# A nanobody interface with a molybdopterin synthase sulfur carrier subunit

The target is the molybdopterin synthase sulfur carrier subunit from Bacillales.

Target sequence: MIKVLFFAGMQEAAGTSEMTWDRETVTVEEVRKHVQEVYPQLVQAGVVPVAVNEEFAGEEDPVQAGDTVAFIPPVSGG

Starting nanobody, numbered sequentially along the chain: QVQLQESGGGLVQAGGSLRLSCAASGSISSALLVGWYRQAPGKQRELVAAIIFGRLILYANSVKGRFTISRDNAANTVYLQMNSLKPEDTAVYYCNVGRRDSSGELYDYWGQGTQVTVSS

Structure prediction before any mutation:
């Protein structure tokens, strides 16, 4: 299970602070696409900074089961 | 439940400085995110600065090199030092804290906002 955290305006837009994804290994880019599929209203999910296990991560960085991915939005929807 | 109260806003001339404070009614040492957002009239609320996971620091490009976020965990207070202020920095500034409660749920807390007005 990969855990995804939403803060600030993304949490408000998603209607939840967290989601999970049952995958073994993916990339940050794949996590972004999946988040946009589940929550199409999170239009900024493709561009905002992402941290994997409390480290800023690039698009091709691996994300594994047990990892936490945090989306840090630069623009709040409120 | 955490309550947040901002202070330190006001009117300042361009090129001046202000220091914003955000006093929290509970501990912020375990907060996953502490930060500052701002909203100018007719615009969306935008991130200014954040401390994430207690160590990652993010700034909006428009404020890099001019603003500094910091915190004092013993005082449960978050700060924003704003230097070289520009009229474009005029906005209501909001403190934001993302923290898990005792149930493990992540909650987002917002202050009431403090007005910063930068005259040219």
């Amino acid at each position: 299970m990969i855990k995804v955290l939403f803060f600030a305006g993304m949490q408000e837009a998603a209607g939840t602070s967290e989601m999970t994804w049952d995958r073994e290994t993916v990339t940050v880019e794949e996590v972004r696409k999946h988040v946009q599929e589940v929550y199409p209203q999170l239009v900024q999910a493709g561009v905002v900074p992402v941290a994997v296990n409390e480290e800023f991560a690039g698009e091709e960085d691996p994300v594994q089961a047990g990892d936490t991915v945090a989306f840090i939005p630069p623009v709040s929807g409120g | 439940q955490v309550q947040l109260q901002e202070s330190g806003g006001g009117l300042v001339q361009a090129g001046g400085s202000l220091r914003l404070s955000c006093a929290a009614s509970g501990s912020i040492s375990s907060a996953l995110l502490v930060g500052w957002y701002r909203q100018a009239p007719g615009k969306q609320r935008e991130l200014v600065a954040a401390i994430i996971f207690g160590r990652l620091i993010l700034y909006a490009n428009s404020v890099k090199g001019r603003f500094t976020i910091s915190r004092d965990n013993a005082a449960n207070t978050v700060y924003l030092q704003m230097n070289s202020l520009k009229p474009e920095d005029t906005a209501v500034y909001y403190c934001n804290v993302g923290r898990r409660d005792s149930s493990g749920e992540l909650y987002d807390y917002w202050g009431q906002g403090t007005q910063v007005t930068v005259s040219s």

All structures and outcomes here are computed: a prediction of the interface, rather than an experiment, decides how each design fares.

## CDR3 and the target's N-terminal region

Trial 1 makes the edit Arg100→Ile in the binder's CDR3. The arginine forms a salt bridge with target Glu18, while lying near the like-charged target Lys3. Predicted affinity decreases, and the variant has no reliably modelled binding position. Isoleucine removes the possible repulsion but also the salt bridge, which appears to matter more. The starting design remains the parent sequence, the best so far, on which the next edit is made.

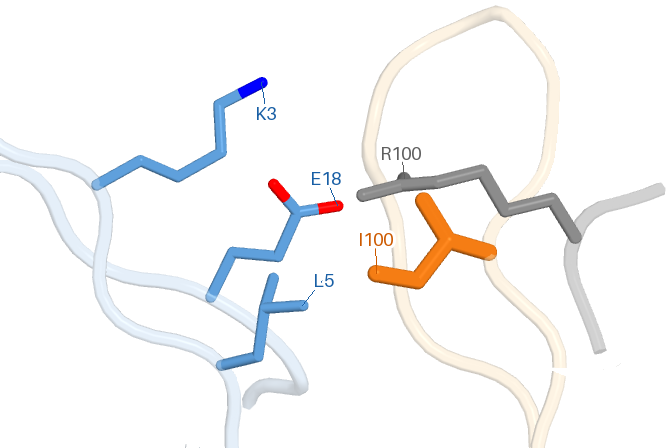
Arg100→Ile overlaid on the parent pose near target Lys3, Leu5 and Glu18, with the old side chain gray, the new one orange and target residues blue. Throughout, dashed lines are the polar contacts of just the one model drawn; a bond that most other predictions lack is treated as absent in the text.

Trial 2 tests Gly98→Ser, also in CDR3, where the glycine makes no consistent contact with the target. Computed binding goes up. Ser98 now rests against target Phe7, so a small side chain probably fills space that glycine leaves empty. Elsewhere, binder Tyr37 and Leu47 lose contact with target Ala8 and Pro74, respectively, and binder Asp108 is no longer close to the like-charged target Glu12. Ser98 joins the parent sequence.

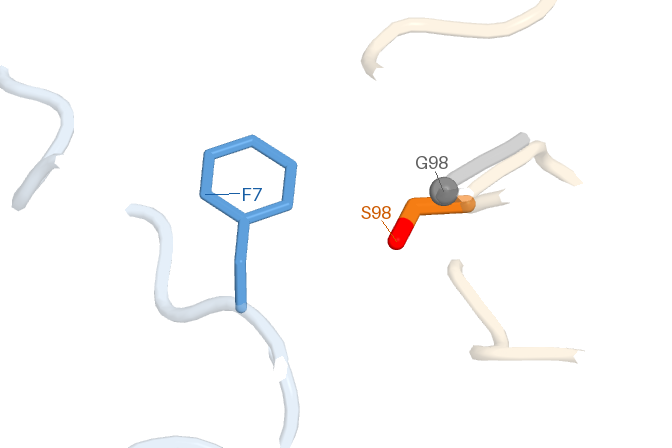
Gly98→Ser beside target Phe7.

## The CDR2 face and the edge of CDR3

Trial 3 introduces Phe53→Ile in CDR2, where the ring lies against target Glu54 and Ala70. The variant scores far below the parent sequence, and its placement on the target becomes uncertain. Both residues are hydrophobic, so the likely issue is shape: a branched chain cannot supply the broad, flat face of a ring. Phe53 stays.

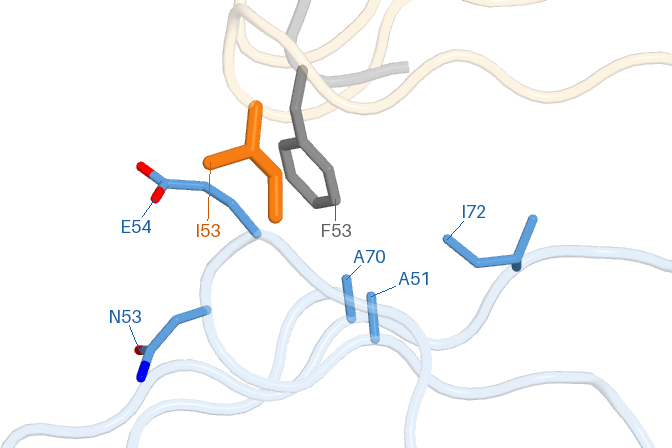
Phe53→Ile among target Ala51, Asn53, Glu54, Ala70 and Ile72.

Trial 4, Tyr107→Phe, removes the hydroxyl from a CDR3 residue that only grazes target Gln11. The edit is predicted to be harmless, with binding about unchanged. Phe107 has no persistent target contact, although binder Trp110 gains one with target Ala8. The hydroxyl seems to contribute little here, and with no clear gain the edit is not carried forward.

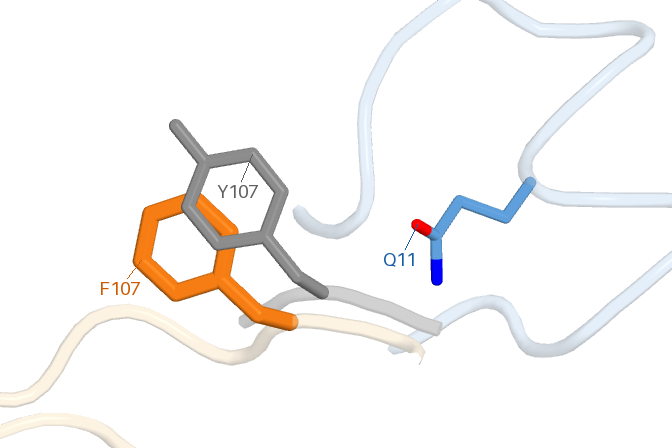
Tyr107→Phe near target Gln11.

In trial 5 the edit is Leu58→Asp, at a CDR2 position nestled against target Phe56 and Val75. It is predicted to impair binding. Asp58 only brushes target Ile72, Pro73 and Val75, while binder Tyr37 regains its contact with target Ala8. A short, charged side chain probably covers this nonpolar patch poorly and is costly to strip of water. The parent sequence keeps Leu58.

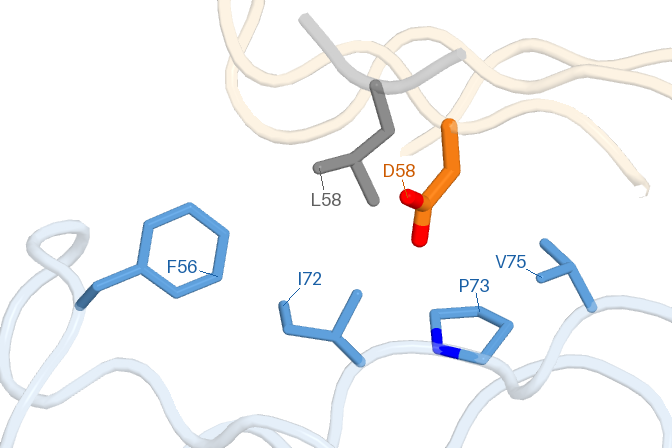
Leu58→Asp with target Phe56, Ile72, Pro73 and Val75.

Trial 6 tries Phe53→Val, replacing the ring that meets target Glu54 and Ala70. Predicted affinity decreases sharply, and no dependable complex emerges. Valine is smaller than isoleucine and presumably leaves the same surface uncovered. The edit is dropped.

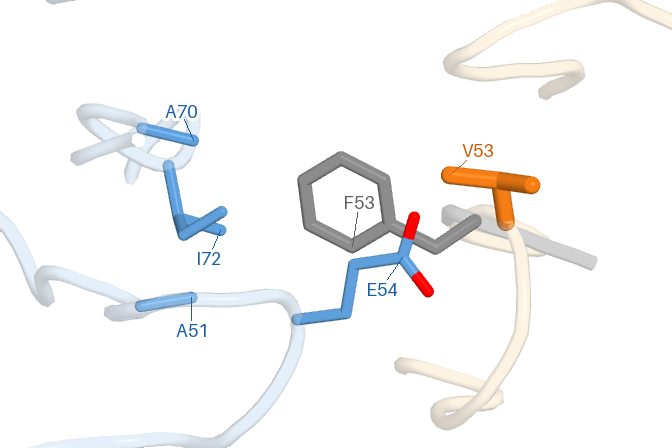
Phe53→Val superimposed on the parent pose, with target Ala51, Glu54, Ala70 and Ile72.

Trial 7 places a charge at that same contact with Phe53→Glu. The variant scores below the parent sequence, again without a well-defined binding position, and is set aside. Glutamate lacks the ring and could bring a negative charge close to target Glu54. The decline is nevertheless smaller than with isoleucine or valine, a difference the contacts do not explain.

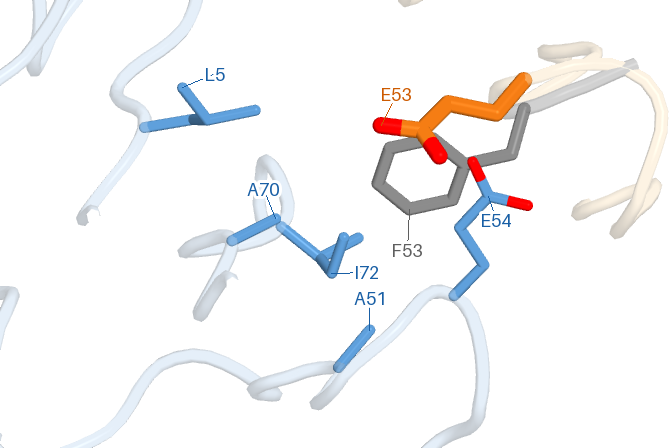
Phe53→Glu superimposed on the parent pose, with target Leu5, Ala51, Glu54, Ala70 and Ile72.

## Around the target's Phe7–Glu18 segment and Glu54

Trial 8 combines Arg55→Tyr in CDR2 with Asp108→Met in CDR3. Arg55 lies against target Glu54, hydrogen-bonds to its backbone and forms a salt bridge with target Glu55. Asp108 hydrogen-bonds to the backbone of target Ala8. Computed binding goes up by a large margin, and both edits enter the parent sequence.

Tyr55 keeps the hydrogen bond to the Glu54 backbone but gives up the salt bridge. Met108 trades a hydrogen bond for packing against target Ala8, Gln11 and Glu12. Binder Phe53 also extends its contacts to target Ala51 and Ile72, binder Tyr37 returns to target Ala8, and binder Leu47 loses contact with target Pro73. A flexible, uncharged methionine may suit the neighborhood of acidic Glu12 better than aspartate, but the gain belongs to the pair, since neither edit is tested alone.

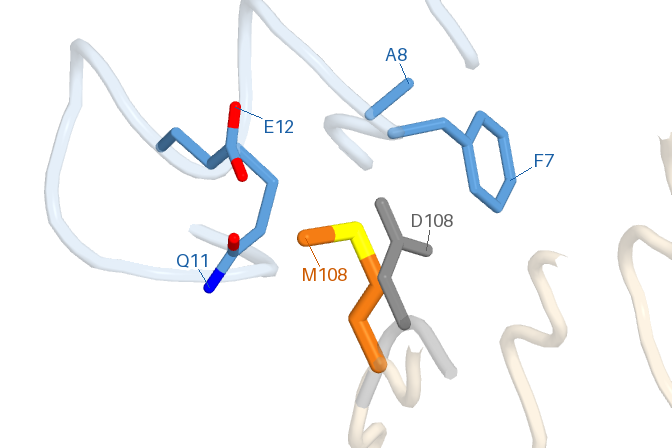
Asp108→Met beside target Phe7, Ala8, Gln11 and Glu12.

Trial 9 makes the edit Arg100→Tyr, at the residue that pairs with target Glu18 close to target Lys3. It is predicted to be very harmful, and the binder has no convincing placement. Tyrosine can donate a hydrogen bond but, like isoleucine, offers no positive charge. Both results suggest that the salt bridge helps anchor CDR3, and Arg100 is retained.

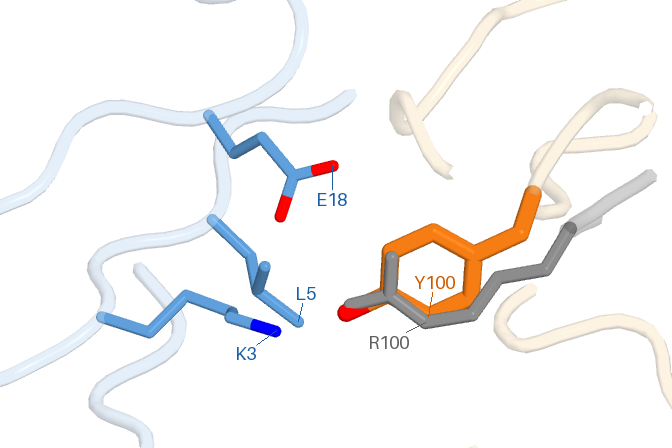
Arg100→Tyr laid onto the parent pose near target Lys3, Leu5 and Glu18.

Trial 10 pairs Leu33→Phe in CDR1 with Met108→Asp. Leu33 touches target Phe7 and Pro73, while Met108 spans target Ala8, Gln11 and Glu12. The variant scores well below the parent sequence and is not kept. Phe33 has the same partners as leucine, whereas Asp108 packs against Gln11 alone. The lost packing at position 108 is a plausible cause, though strain from the larger ring at 33 cannot be excluded.

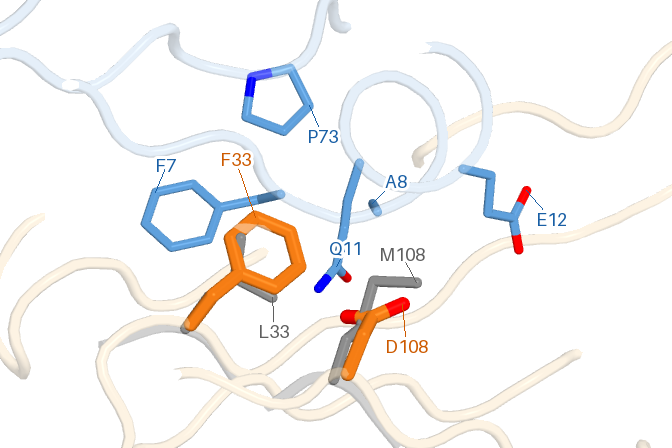
Met108→Asp and Leu33→Phe with target Phe7, Ala8, Gln11, Glu12 and Pro73.

Trial 11 changes the neighboring CDR1 residue with Leu32→Phe. The leucine sits against target Phe7. Computed binding goes down steeply, leaving the arrangement of the complex in doubt. Two aromatic rings can pack favorably, but they need room and the proper angle, and this spot may accommodate leucine more easily than a rigid ring. Leu32 stays.

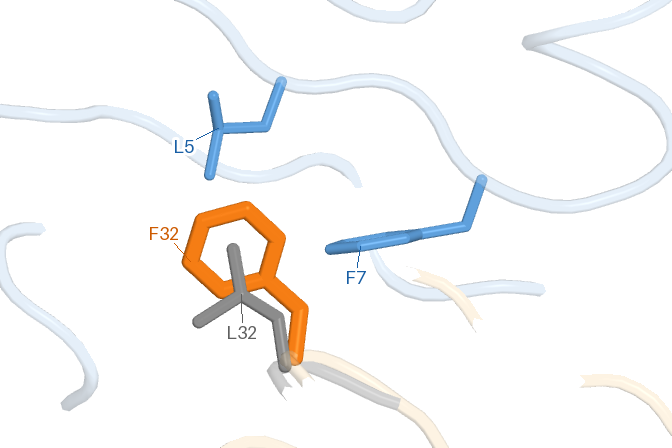
Leu32→Phe laid onto the parent pose beside target Leu5 and Phe7.

## Around target Ile72 and the CDR3 contacts

Trial 12 tests Phe53→Leu. In the current parent sequence, the ring covers target Ala51, Glu54, Ala70 and Ile72. Predicted affinity decreases greatly, with no trustworthy binding geometry, and the edit is discarded. Leucine, unlike isoleucine and valine, does not branch next to the backbone, so that feature alone cannot explain their results. The shared problem is more likely the missing ring.

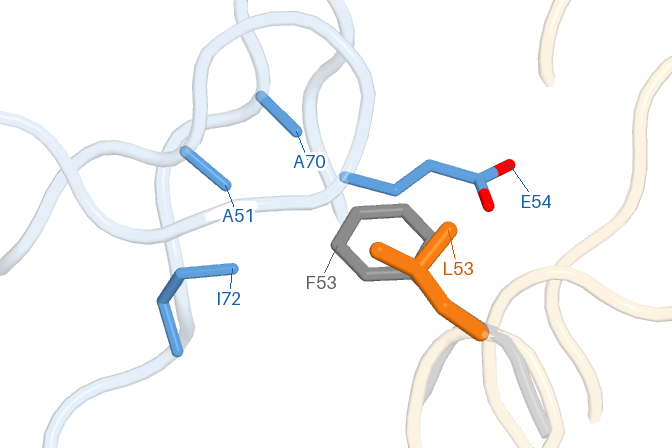
Phe53→Leu overlaid on the parent pose among target Ala51, Glu54, Ala70 and Ile72.

Trial 13 makes two CDR2 edits, Phe53→Gly and Tyr59→Arg. Phe53 occupies the patch around target Ala70 and Ile72, while Tyr59 just skims target Val75. Together they are predicted to impair binding severely, and the binder cannot be placed with confidence. Removing the entire side chain at 53 could account for this, given the single edits there, but the effect of Arg59 remains unknown. Neither edit is kept.

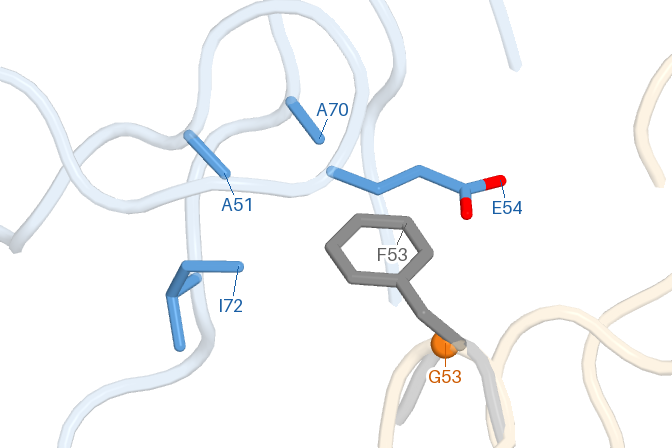
Phe53→Gly overlaid on the parent pose among target Ala51, Glu54, Ala70 and Ile72.

Trial 14 couples Phe53→Lys with Met108→Tyr. These replace the ring against target Ala51, Glu54, Ala70 and Ile72, and the methionine against target Ala8, Gln11 and Glu12. The variant scores far below the parent sequence, which stays as it is, and yields no reliable complex. Lysine might reach an acidic neighbor, but its narrow chain probably replaces little of the ring's packing. Any effect of Tyr108 cannot be separated from this.

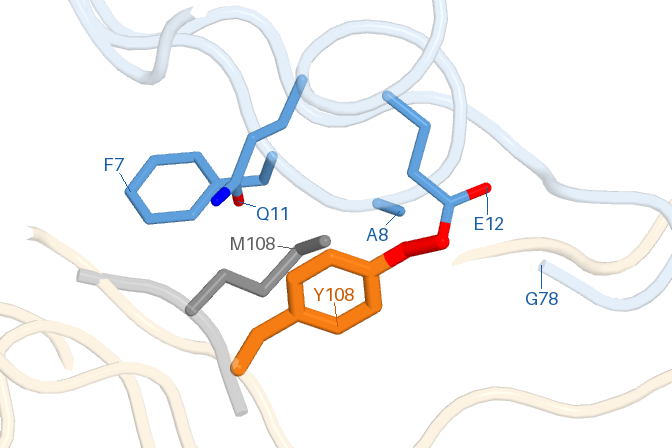
Met108→Tyr with target Phe7, Ala8, Gln11, Glu12 and Gly78.

Trial 15 introduces Leu58→Arg in CDR2, where leucine now rests against target Val75. Predicted affinity increases. Arg58 keeps that contact, adds one with target Ile72 and hydrogen-bonds to the backbone of target Pro73. Its long carbon chain can cover nonpolar surface while its tip donates to a backbone carbonyl. Aspartate has neither this reach nor a donor group, which may explain why the two charged residues fare so differently. Arg58 is carried into the parent sequence.

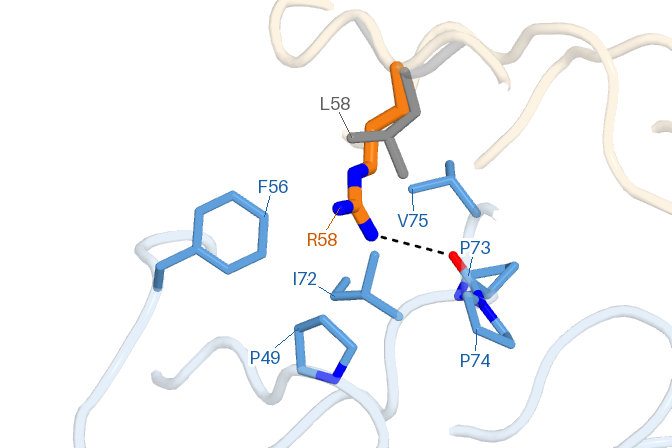
Leu58→Arg with target Pro49, Phe56, Ile72, Pro73, Pro74 and Val75.

Trial 16 makes the CDR3 edit Leu106→Thr. The leucine lies along target Ser17 and Glu18, and its backbone hydrogen-bonds to Ser17. Computed binding goes down markedly, and the binding position becomes uncertain. Threonine has the same backbone groups, so the likely cause is its shorter, more polar, branched side chain, which may lose packing or shift the loop. Leu106 remains.

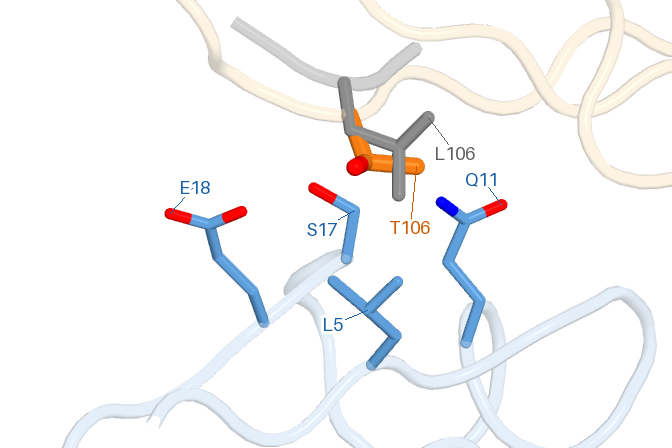
Leu106→Thr near target Leu5, Gln11, Ser17 and Glu18.

Trial 17 combines Ile52→Trp and Phe53→His. Both original CDR2 residues touch target Ile72, and Phe53 also meets target Ala51, Glu54 and Ala70. The pair is predicted to be strongly harmful, gives no well-supported complex and is dropped. Tryptophan may crowd Ile72, and histidine offers a smaller, more polar ring than phenylalanine. Either or both could be responsible.

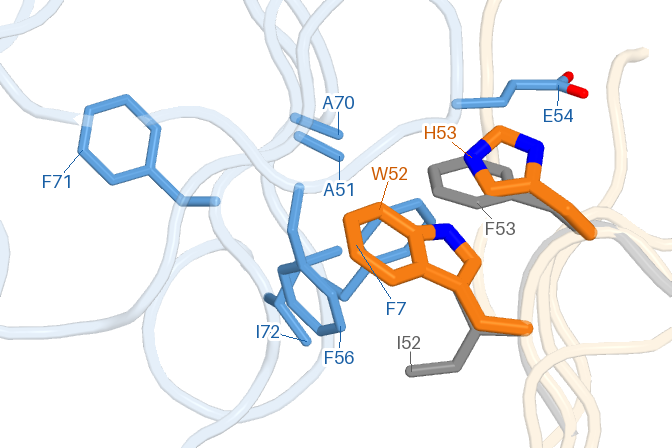
Ile52→Trp and Phe53→His superimposed on the parent pose, with target residues including Phe7, Glu54, Phe56, Ala70 and Ile72.

Trial 18 pairs Arg58→Ser with Tyr107→Phe. Arg58 packs against target Ile72 and Val75 and bonds to the Pro73 backbone, while Tyr107 now lightly touches target Ser17. Predicted affinity decreases by a wide margin, with no secure placement of the binder, and neither edit is kept. Tyr107→Phe alone made little difference in an earlier parent sequence, so suspicion falls on Ser58. Like aspartate, it is probably too short to span this patch.

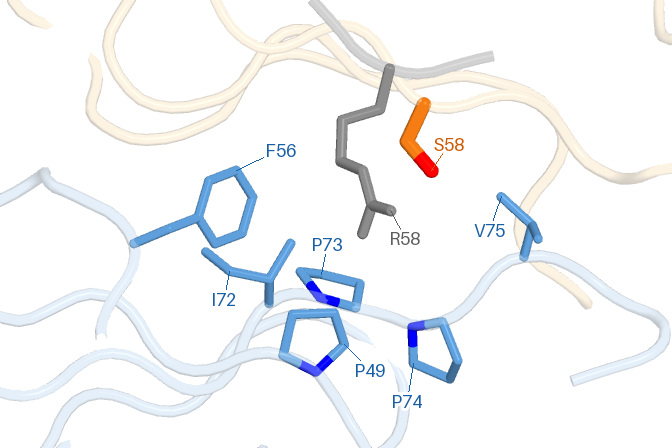
Arg58→Ser with target Pro49, Phe56, Ile72, Pro73, Pro74 and Val75.

## The interface as a whole

The best design is the one from trial 15, carrying Arg55→Tyr, Leu58→Arg, Gly98→Ser and Asp108→Met. It scores far above the starting nanobody, and its interface is predicted with confidence.

Final sequence: QVQLQESGGGLVQAGGSLRLSCAASGSISSALLVGWYRQAPGKQRELVAAIIFGYLIRYANSVKGRFTISRDNAANTVYLQMNSLKPEDTAVYYCNVSRRDSSGELYMYWGQGTQVTVSS

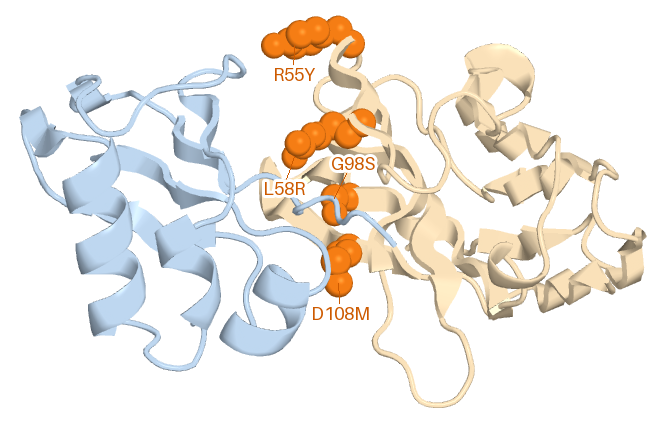
The whole final complex, with the target pale blue, the binder pale orange and side chains that differ from the start as orange spheres.

In CDR2, the predictions favor phenylalanine at 53, covering target Ala51, Glu54, Ala70 and Ile72, with Ile52 beside it. Position 58 prefers a long side chain that can both pack against target Ile72 and Val75 and donate a hydrogen bond to the Pro73 backbone. In CDR3, they favor Arg100 opposite target Glu18, Leu106 along target Ser17 and Glu18, and a small serine at 98, which joins binder Leu32 and Leu33 around target Phe7.

Binder Tyr55, bonded to the target's Glu54 backbone, and Met108, lying across target Ala8, Gln11 and Glu12, are favored as a pair. The framework also contributes to the modelled interface: binder Arg45 and Trp110 engage target Glu12, Tyr37 meets target Ala8, Glu46 bonds to target Ser76, and Leu47 rests on target Pro73 and Val75. None of these framework positions is varied, so their importance is untested.

The predictions argue against aliphatic or acidic replacements for binder Phe53, uncharged replacements for Arg100, short polar residues at 58 or 106, and phenylalanine at 32. Overall, they favor closely fitted side chains over the target's nonpolar patches, with charged and hydrogen-bonding groups placed where they can reach a specific partner.